Antibody Fv variants against an acyl-CoA thioester hydrolase

The target is an acyl-CoA thioester hydrolase from Gammaproteobacteria.

Target sequence: MKSFPLKPRFSETDAMGHINNTSIAVWFETARLEFLTDVFIDKGDGQPNWFMASQTIDYLSENLFGIEVRMDLSVIHIGNTSFKVGCKMYQNDKQTVRASAVLVHVDLATKKPTPIHDRMRAILEQELDADWL

Starting Fv, numbered sequentially along each chain: VH: QVQLVQSGAEVKKPGASVKVSCKASGYTSTGYRIHWVRQAPGQGLEWMGRISFSGFFAKYAPRLQDRVTMTRDTSTSTVYMELSSLRSEDTAVYYCARFGYINGKSKDYWGQGTTVTVSS VL: DVVMTQSPLSLPVTLGQPASISCKSSQSYSELVLKLFLNWFQQRPGQSPRRLIYEASKRDSGVPDRFSGSGSGTDFTLKISRVEAEDVGVYYCMQDIKSRLTFGQGTRLEIK

A model of the two together, with the target as the first chain:
Amino acid sequence: MKSFPLKPRFSETDAMGHINNTSIAVWFETARLEFLTDVFIDKGDGQPNWFMASQTIDYLSENLFGIEVRMDLSVIHIGNTSFKVGCKMYQNDKQTVRASAVLVHVDLATKKPTPIHDRMRAILEQELDADWL
Amino acid sequence: QVQLVQSGAEVKKPGASVKVSCKASGYTSTGYRIHWVRQAPGQGLEWMGRISFSGFFAKYAPRLQDRVTMTRDTSTSTVYMELSSLRSEDTAVYYCARFGYINGKSKDYWGQGTTVTVSS
Amino acid sequence: DVVMTQSPLSLPVTLGQPASISCKSSQSYSELVLKLFLNWFQQRPGQSPRRLIYEASKRDSGVPDRFSGSGSGTDFTLKISRVEAEDVGVYYCMQDIKSRLTFGQGTRLEIK
């Protein structure tokens, strides 16, 4: 698990100071990219190529402007050609969001799914949280 | 070409803090993790922690996590390690290091070491 | 934390002869996990350490081919095919599992 802090921007709020749901998807993308960069940095051949196949975002309570968000990221599942990244977001230690994304390992030349080979799998397993739920 | 240059030796009293700097040069110094490793006199290597290139992801050895803080100033390509509540057993040479690919080659780089002496 | 145990701790070797250093992990992992995260370092007298081997068997850039690494399960070995005078120093294995690095105690190599 890796924790990523973020301060909501004023442009991400409505007039009542609530964060809109499209901004939360951007927060998840930002944190996910930073997380995967840190997971694969200094591991040799750089980051593998993947595309996001799907994501799920559960809005458990409102996120507010003026309060820092803590985003906790983990690998939560590893399949044959895909893996899943989970994110839990908190304000003042109260969980506000639960999100996950499925990322598919692809061959860039063919744009087809390709297996998560043993090396990539072992690296992802270092961040696996079996009890994420 | 790639160099990690550390700040000079320090003498501290028990209970004080020390902040050691590690400046990188010779390539894109912000693109790699920096590790801190210490070595007490006549002893082996002890990993203290590491900081990510973004500065957001620091990880510390469990024995030290209450007393160590690592920060990064990307504008000066400098990493800092601060150890608080110093004890005599913290007397050691402190190294910063990079482990990764630089110019497409797998290679590590180490600072010259910084001697920290904790004595009354 | 994972404990890395080296053997021997002191290794006197005749110049030009082979040397072998063992490193054992306290925790059982899949063969692939240990292989990917097992490293060997050399520290010459009065110098900073340097990495010799990464991923159990891959030589770092500029490391002579007389150095080789191997291993499986929990047991890993650093070999020097012909010891040279410049090889005097302390050798450490290190694991990088879950980004919590631990070093072995070190093996002091000396020319007898």
């Amino acid at each position: 698990m890796k924790s990523f802090p973020l301060k909501p921007r004023f442009s991400e709020t409505d007039a009542m100071g609530h964060i809109n749901n499209t901004s939360i998807a951007v927060w998840f993308e930002t944190a996910r990219l930073e997380f995967l960069t840190d997971v694969f940095i200094d591991k040799g051949d750089g980051q593998p190529n993947w595309f996001m196949a799907s994501q799920t975002i559960d809005y458990l309570s409102e996120n507010l402007f003026g309060i820092e968000v803590r985003m906790d990221l983990s690998v939560i599942h590893i399949g044959n050609t895909s893996f899943k990244v989970g994110c839990k977001m908190y304000q003042n230690d109260k969980q506000t969001v639960r999100a996950s994304a499925v990322l598919v390992h692809v061959d860039l030349a063919t744009k087809k799914p390709t297996p998560i080979h043993d090396r990539m799998r072992a690296i992802l397993e270092q961040e696996l949280d079996a009890d994420w739920l | 070409q790639v160099q990690l240059v550390q700040s000079g030796a320090e003498v501290k009293k028990p209970g004080a803090s020390v902040k050691v700097s590690c400046k990188a040069s010779g390539y894109t110094s912000t693109g790699y993790r920096i590790h801190w490793v210490r070595q007490a006199p006549g002893q082996g290597l002890e990993w203290m922690g590491r900081i990510s290139f973004s500065g957001f992801f620091a990880k510390y050895a469990p024995r030290l996590q209450d007393r160590v803080t690592m920060t990064r100033d990307t504008s000066t390509s400098t990493v800092y390690m601060e150890l608080s509540s110093l004890r005599s057993e913290d007397t050691a040479v402190y190294y910063c290091a990079r482990f990764g690919y630089i110019n497409g080659k797998s290679k590590d780089y180490w600072g010259q070491g910084t001697t920290v002496t904790v004595s009354s | 934390d994972v404990v890395m145990t080296q053997s021997p701790l002191s290794l006197p070797v005749t110049l030009g002869q082979p040397a072998s250093i063992s490193c054992k992990s306290s925790q059982s992992y899949s063969e692939l996990v240990l292989k990917l995260f097992l490293n060997w370092f050399q520290q010459r007298p009065g110098q900073s350490p340097r990495r010799l081997i990464y991923e159990a068997s891959k030589r770092d850039s500029g490391v002579p081919d007389r150095f080789s690494g191997s291993g499986s399960g929990t047991d890993f070995t650093l070999k020097i095919s012909r010891v040279e005078a410049e090889d005097v120093g302390v050798y450490y294995c290190m694991q990088d599992i879950k980004s919590r690095l631990t070093f072995g105690q070190g093996t002091r190599l000396e020319i007898k």

All structures and binding effects described here are computed predictions, and none has been measured.

The first mutant, VL Glu55→Trp, is predicted to bind far more weakly than the start. The glutamate, in CDR-L2, forms a salt bridge with target Arg119. With tryptophan there, the Fv cannot be placed reliably on the target, so there are no new contacts to interpret. The indole may simply be too bulky for this spot. The start remains the running best.

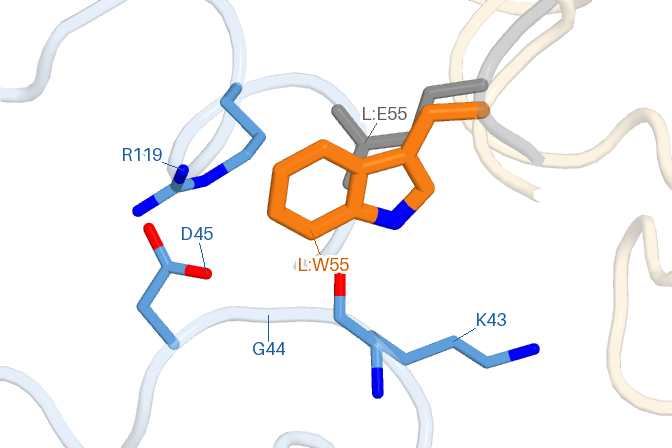
VL Glu55→Trp near target Lys43, Gly44, Asp45 and Arg119, with the old side chain gray, the new one orange and target residues blue. In every panel, a dashed line is a polar contact in that particular model; some don't hold up in repeat predictions, and the text doesn't count them.

With VH Phe56→Ile, computed binding goes up. In CDR-H2, the phenylalanine lies against target Phe4 and Pro5, whereas isoleucine keeps Phe4 and trades Pro5 for Glu34. Elsewhere, VL Phe37 loses its contact with target Lys43. A smaller, branched hydrophobic side chain seems to fit beside target Phe4 better than a second ring does. This mutant becomes the running best.

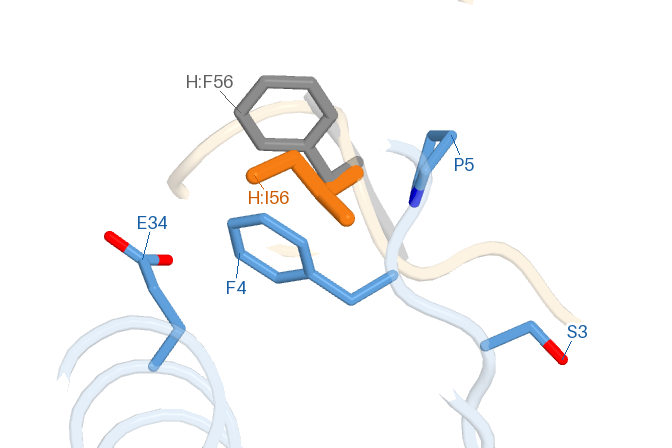
VH Phe56→Ile with target Ser3, Phe4, Pro5 and Glu34.

VH Gly100→Val, in CDR-H3, is predicted to strengthen binding. Glycine only grazes target Asp42, while valine rests against it. The surroundings shift too: VH Tyr101 gains a backbone hydrogen bond to target Arg119, VL Ser30 gains a hydrogen bond to target Glu125, and VL Leu32 meets target Ala122. In exchange, VH Arg33 loses a backbone hydrogen bond to target Asp42, and VH Tyr101 leaves target Gly44. Valine probably fills a gap and may also steady the loop. The edit is carried forward.

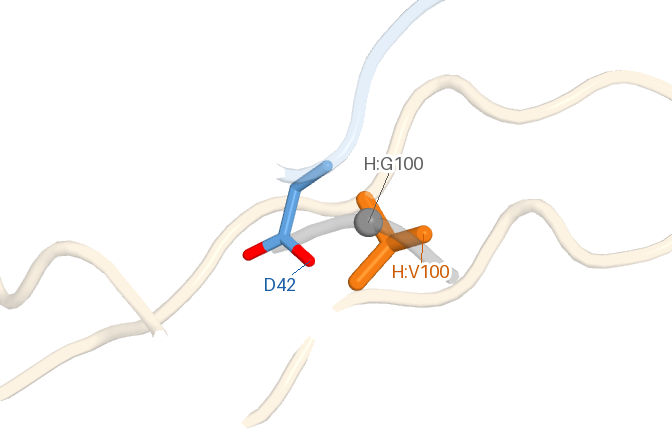
VH Gly100→Val beside target Asp42.

The VH Phe53→His mutant is predicted to bind more tightly than the running best and takes its place. Both rings sit against target Thr37 from CDR-H2, so the contacts do not explain the gain. One possibility is that the more polar imidazole is more comfortable near the acidic Glu34 and Asp38 on this target helix.

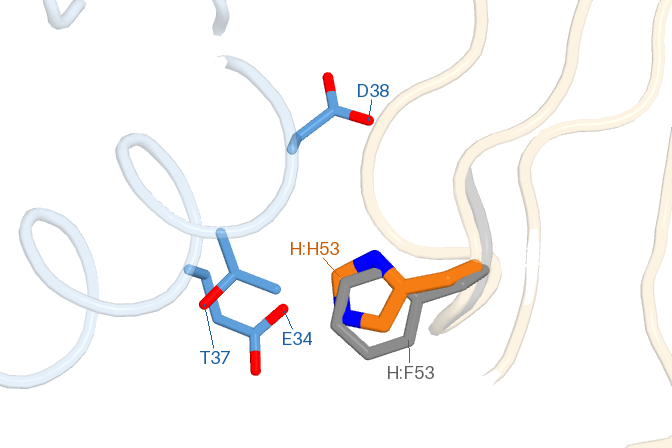
VH Phe53→His with target Glu34, Thr37 and Asp38.

VH Ile56→Val leaves computed binding about where it is. One carbon shorter, valine still reaches target Phe4 but no longer Glu34. That suggests the Glu34 contact contributes little, and that what counts is a compact hydrophobic group next to Phe4. The running best keeps isoleucine.

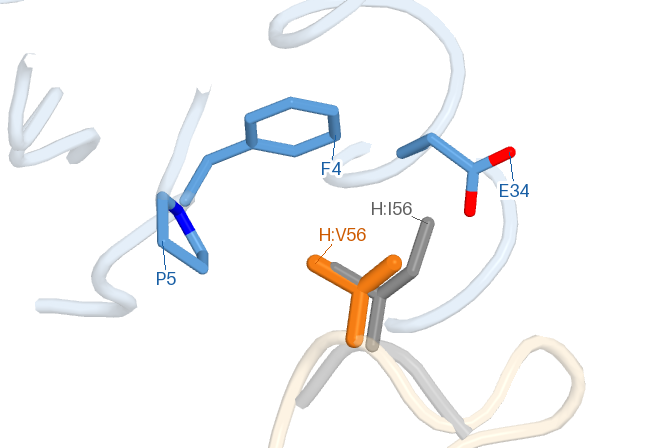
VH Ile56→Val with target Phe4, Pro5 and Glu34.

Made together, VH Tyr32→Phe and VL Glu55→Asp are expected to help. In CDR-H1, VH residue 32 only brushes target Ile41 and Asp42, with or without its hydroxyl. In VL, the shorter aspartate preserves the salt bridge to target Arg119. The contacts offer no clear reason for the improvement, and neither edit can be credited alone. Both enter the running best.

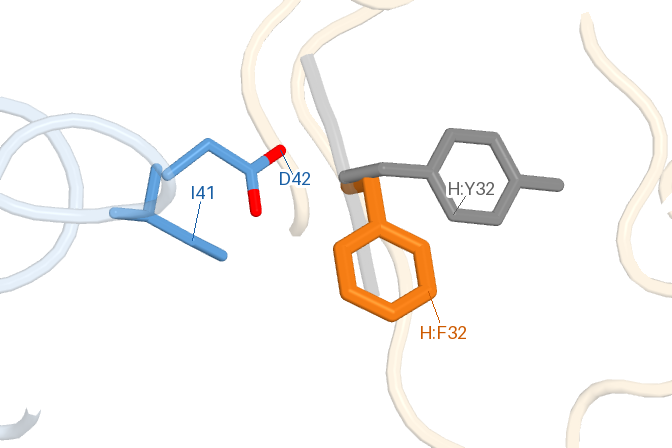
VH Tyr32→Phe near target Ile41 and Asp42.

VH Ala58→Ile is predicted to be harmless, with no clear benefit. Neither side chain makes a lasting contact with the target from this CDR-H2 position, so the extra hydrophobic bulk presumably has nothing to engage. Alanine stays.

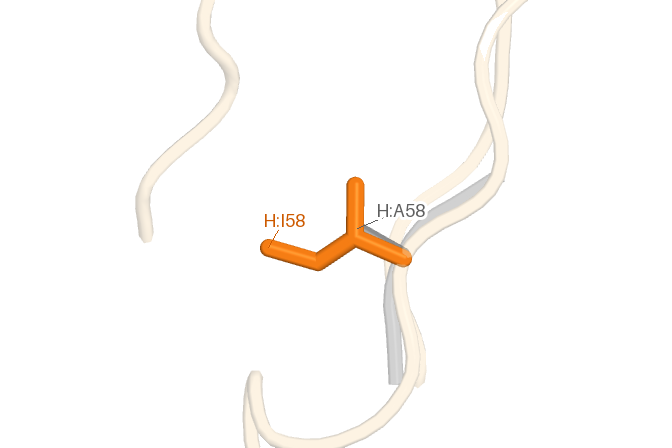
VH Ala58→Ile, with no target residue close enough to be drawn.

With VH Arg50→Phe, computed binding goes down sharply. This CDR-H2 arginine forms a salt bridge with target Asp38, although it also lies near the like-charged target Lys2. Phenylalanine finds no steady partner, and the losses spread: VH Arg33 gives up its hydrogen bond to the backbone of target Ile41, and VH Phe57 comes away from target Ser3 and Glu34. The charge pair appears to outweigh any repulsion and may help seat its neighbours. The running best is unchanged.

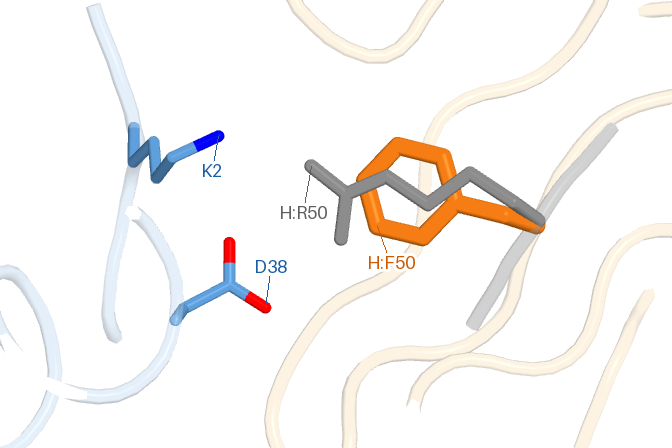
VH Arg50→Phe with target Lys2 and Asp38.

The VL Asp55→Asn mutant is predicted to bind about as well as the running best. The neutral amide replaces the salt bridge to target Arg119 with a glancing contact, and VL Phe37 loses touch with target Gln126. The charge here therefore seems dispensable, which makes bulk the likelier trouble with the earlier tryptophan. Aspartate is retained.

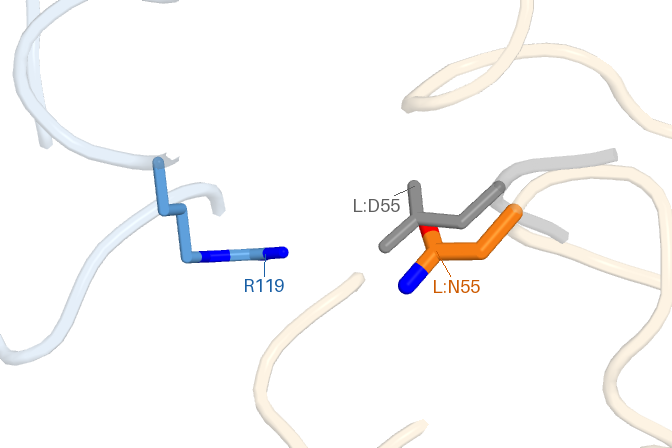
VL Asp55→Asn beside target Arg119.

Combining VH Arg50→Ala with VH Val100→Tyr is predicted to weaken binding. Alanine forfeits the salt bridge to target Asp38, and tyrosine only skims target Asp42, where valine sits closely. VH Arg33 again loses its hydrogen bond to the target Ile41 backbone and now lies near the positive target Lys2, while VL Val33 parts from target Gln126. The missing arginine is a plausible cause, given the phenylalanine result, but the two edits cannot be separated here. Neither is kept.

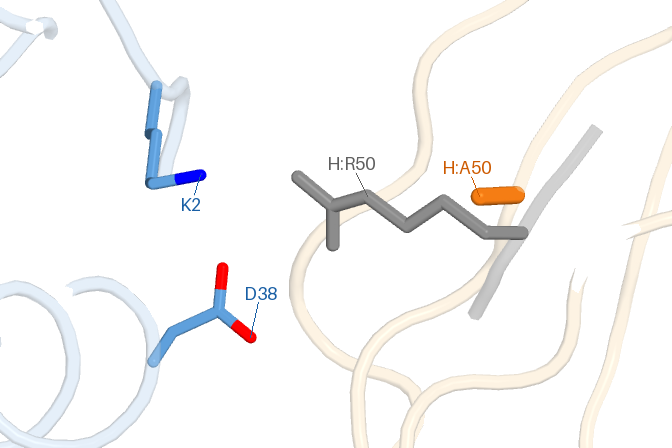
VH Arg50→Ala with target Lys2 and Asp38.

VH Ile102→Glu makes little difference to computed binding. The CDR-H3 isoleucine leans on target Asp42, and glutamate instead puts a negative charge near that carboxylate. Such a pairing would ordinarily be unfavorable, but the position may be open enough to solvent to tolerate it. The running best stands.

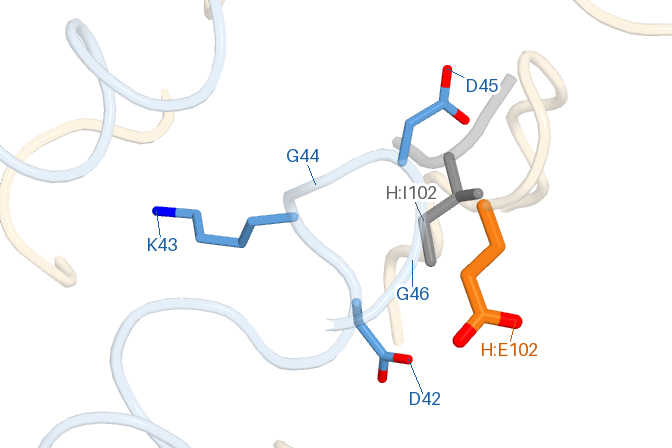
VH Ile102→Glu by the target loop from Asp42 to Gly46.

The pair VH Arg33→Leu and VL Leu36→Asp is expected to hurt. The CDR-H1 arginine forms a salt bridge with target Asp38 and hydrogen bonds to the backbones of Asp38 and Ile41, despite the nearby positive charge of target Lys43. Leucine offers only nonpolar contact with Ile41. In CDR-L1, VL residue 36 exchanges packing against target Arg119 for a backbone hydrogen bond to it. VL Ser99 gains a hydrogen bond to target Lys2, but VL Ser30 and Val33 lose target Glu125 and Gln126, respectively. Removing the arginine's polar network is a likely cost, although the VL edit could contribute. Both edits are dropped.

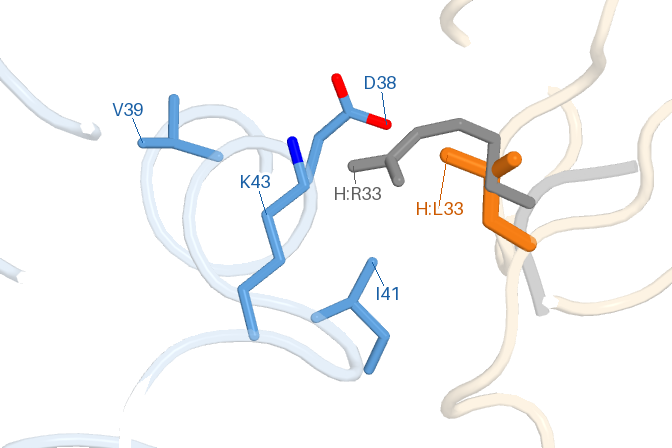
VH Arg33→Leu with target Asp38, Val39, Ile41 and Lys43.

For VH Ile102→Val, predicted binding is essentially unchanged. The shorter side chain gives up packing against target Asp42 and makes only slight contact with target Gly44 and Asp45. That packing apparently adds little, and isoleucine remains in the running best.

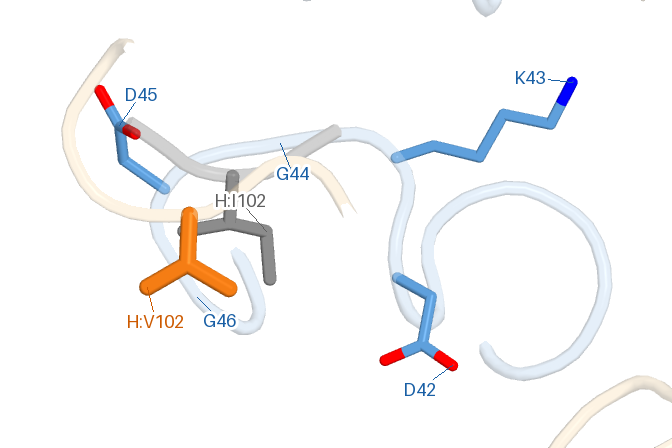
VH Ile102→Val by target residues Asp42 to Gly46.

VL Lys98→Arg is predicted to be neither helpful nor harmful. In CDR-L3, either residue lies against target Gln126 and makes a backbone hydrogen bond to it. One long, positive side chain seems to serve as well as the other, and lysine is kept.

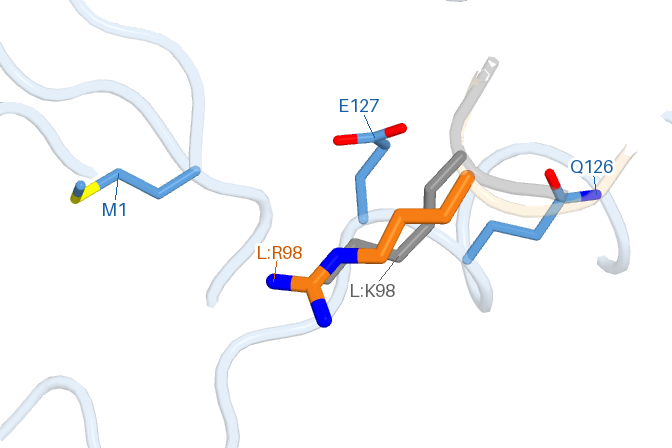
VL Lys98→Arg with target Met1, Gln126 and Glu127.

With VH Ile102→Asp, computed binding holds roughly level. Aspartate makes only marginal contact with target Asp42 and Gly44, in place of isoleucine's closer fit against Asp42. Since hydrophobic and acidic residues fare alike, this side chain probably carries little of the interface. The edit is not carried forward.

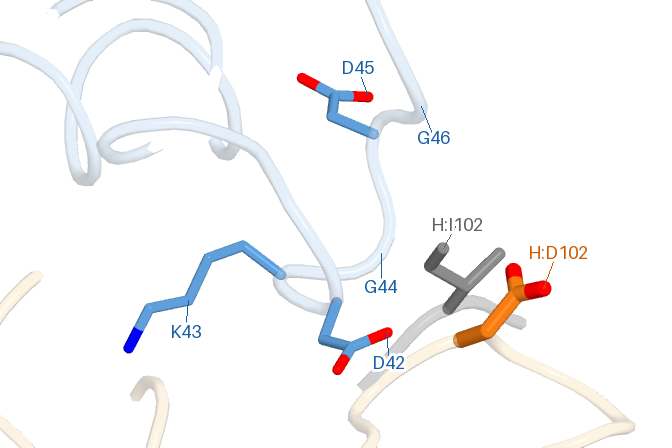
VH Ile102→Asp alongside the target loop from Asp42 to Gly46.

The best design overall carries VH Tyr32→Phe, Phe53→His, Phe56→Ile and Gly100→Val, together with VL Glu55→Asp. It is predicted to bind far more tightly than the start, and its interface is modelled with confidence.

Final Fv: VH: QVQLVQSGAEVKKPGASVKVSCKASGYTSTGFRIHWVRQAPGQGLEWMGRISHSGIFAKYAPRLQDRVTMTRDTSTSTVYMELSSLRSEDTAVYYCARFVYINGKSKDYWGQGTTVTVSS VL: DVVMTQSPLSLPVTLGQPASISCKSSQSYSELVLKLFLNWFQQRPGQSPRRLIYDASKRDSGVPDRFSGSGSGTDFTLKISRVEAEDVGVYYCMQDIKSRLTFGQGTRLEIK

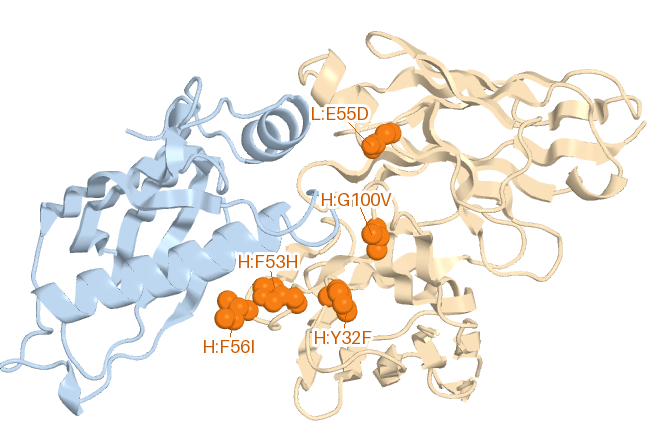
The whole final complex, with the target pale blue, the binder pale orange and the side chains that differ from the start as orange spheres.

Against this target, the predictions favor positive charge directed at target Asp38, supplied by VH Arg50 and Arg33. The case is firmer for Arg50, since Arg33 is changed only alongside another edit. Nearby, they favor a compact, branched hydrophobic residue at VH 56, either isoleucine or valine, against target Phe4, and histidine over phenylalanine at VH 53 against target Thr37. At VH 100, valine is preferred to glycine for packing against target Asp42.

Other modelled contacts are never tested by an edit. VH Phe57 spans the target's N-terminal strand and the helix bearing Asp38, VH Arg98 pairs with target Asp42, and VL Asp96 pairs with target Lys43. VL Leu32, Val33 and Phe37 lay hydrophobic side chains along the target helix from Asp118 to Gln126.

At VL 55, facing target Arg119, a small polar residue suits the predictions and need not be charged. VH 58, VH 102 and VL 98 accept the substitutions tried without a clear gain. The changes they argue against are a bulky tryptophan at VL 55 and nonpolar replacements for the arginines that hold target Asp38.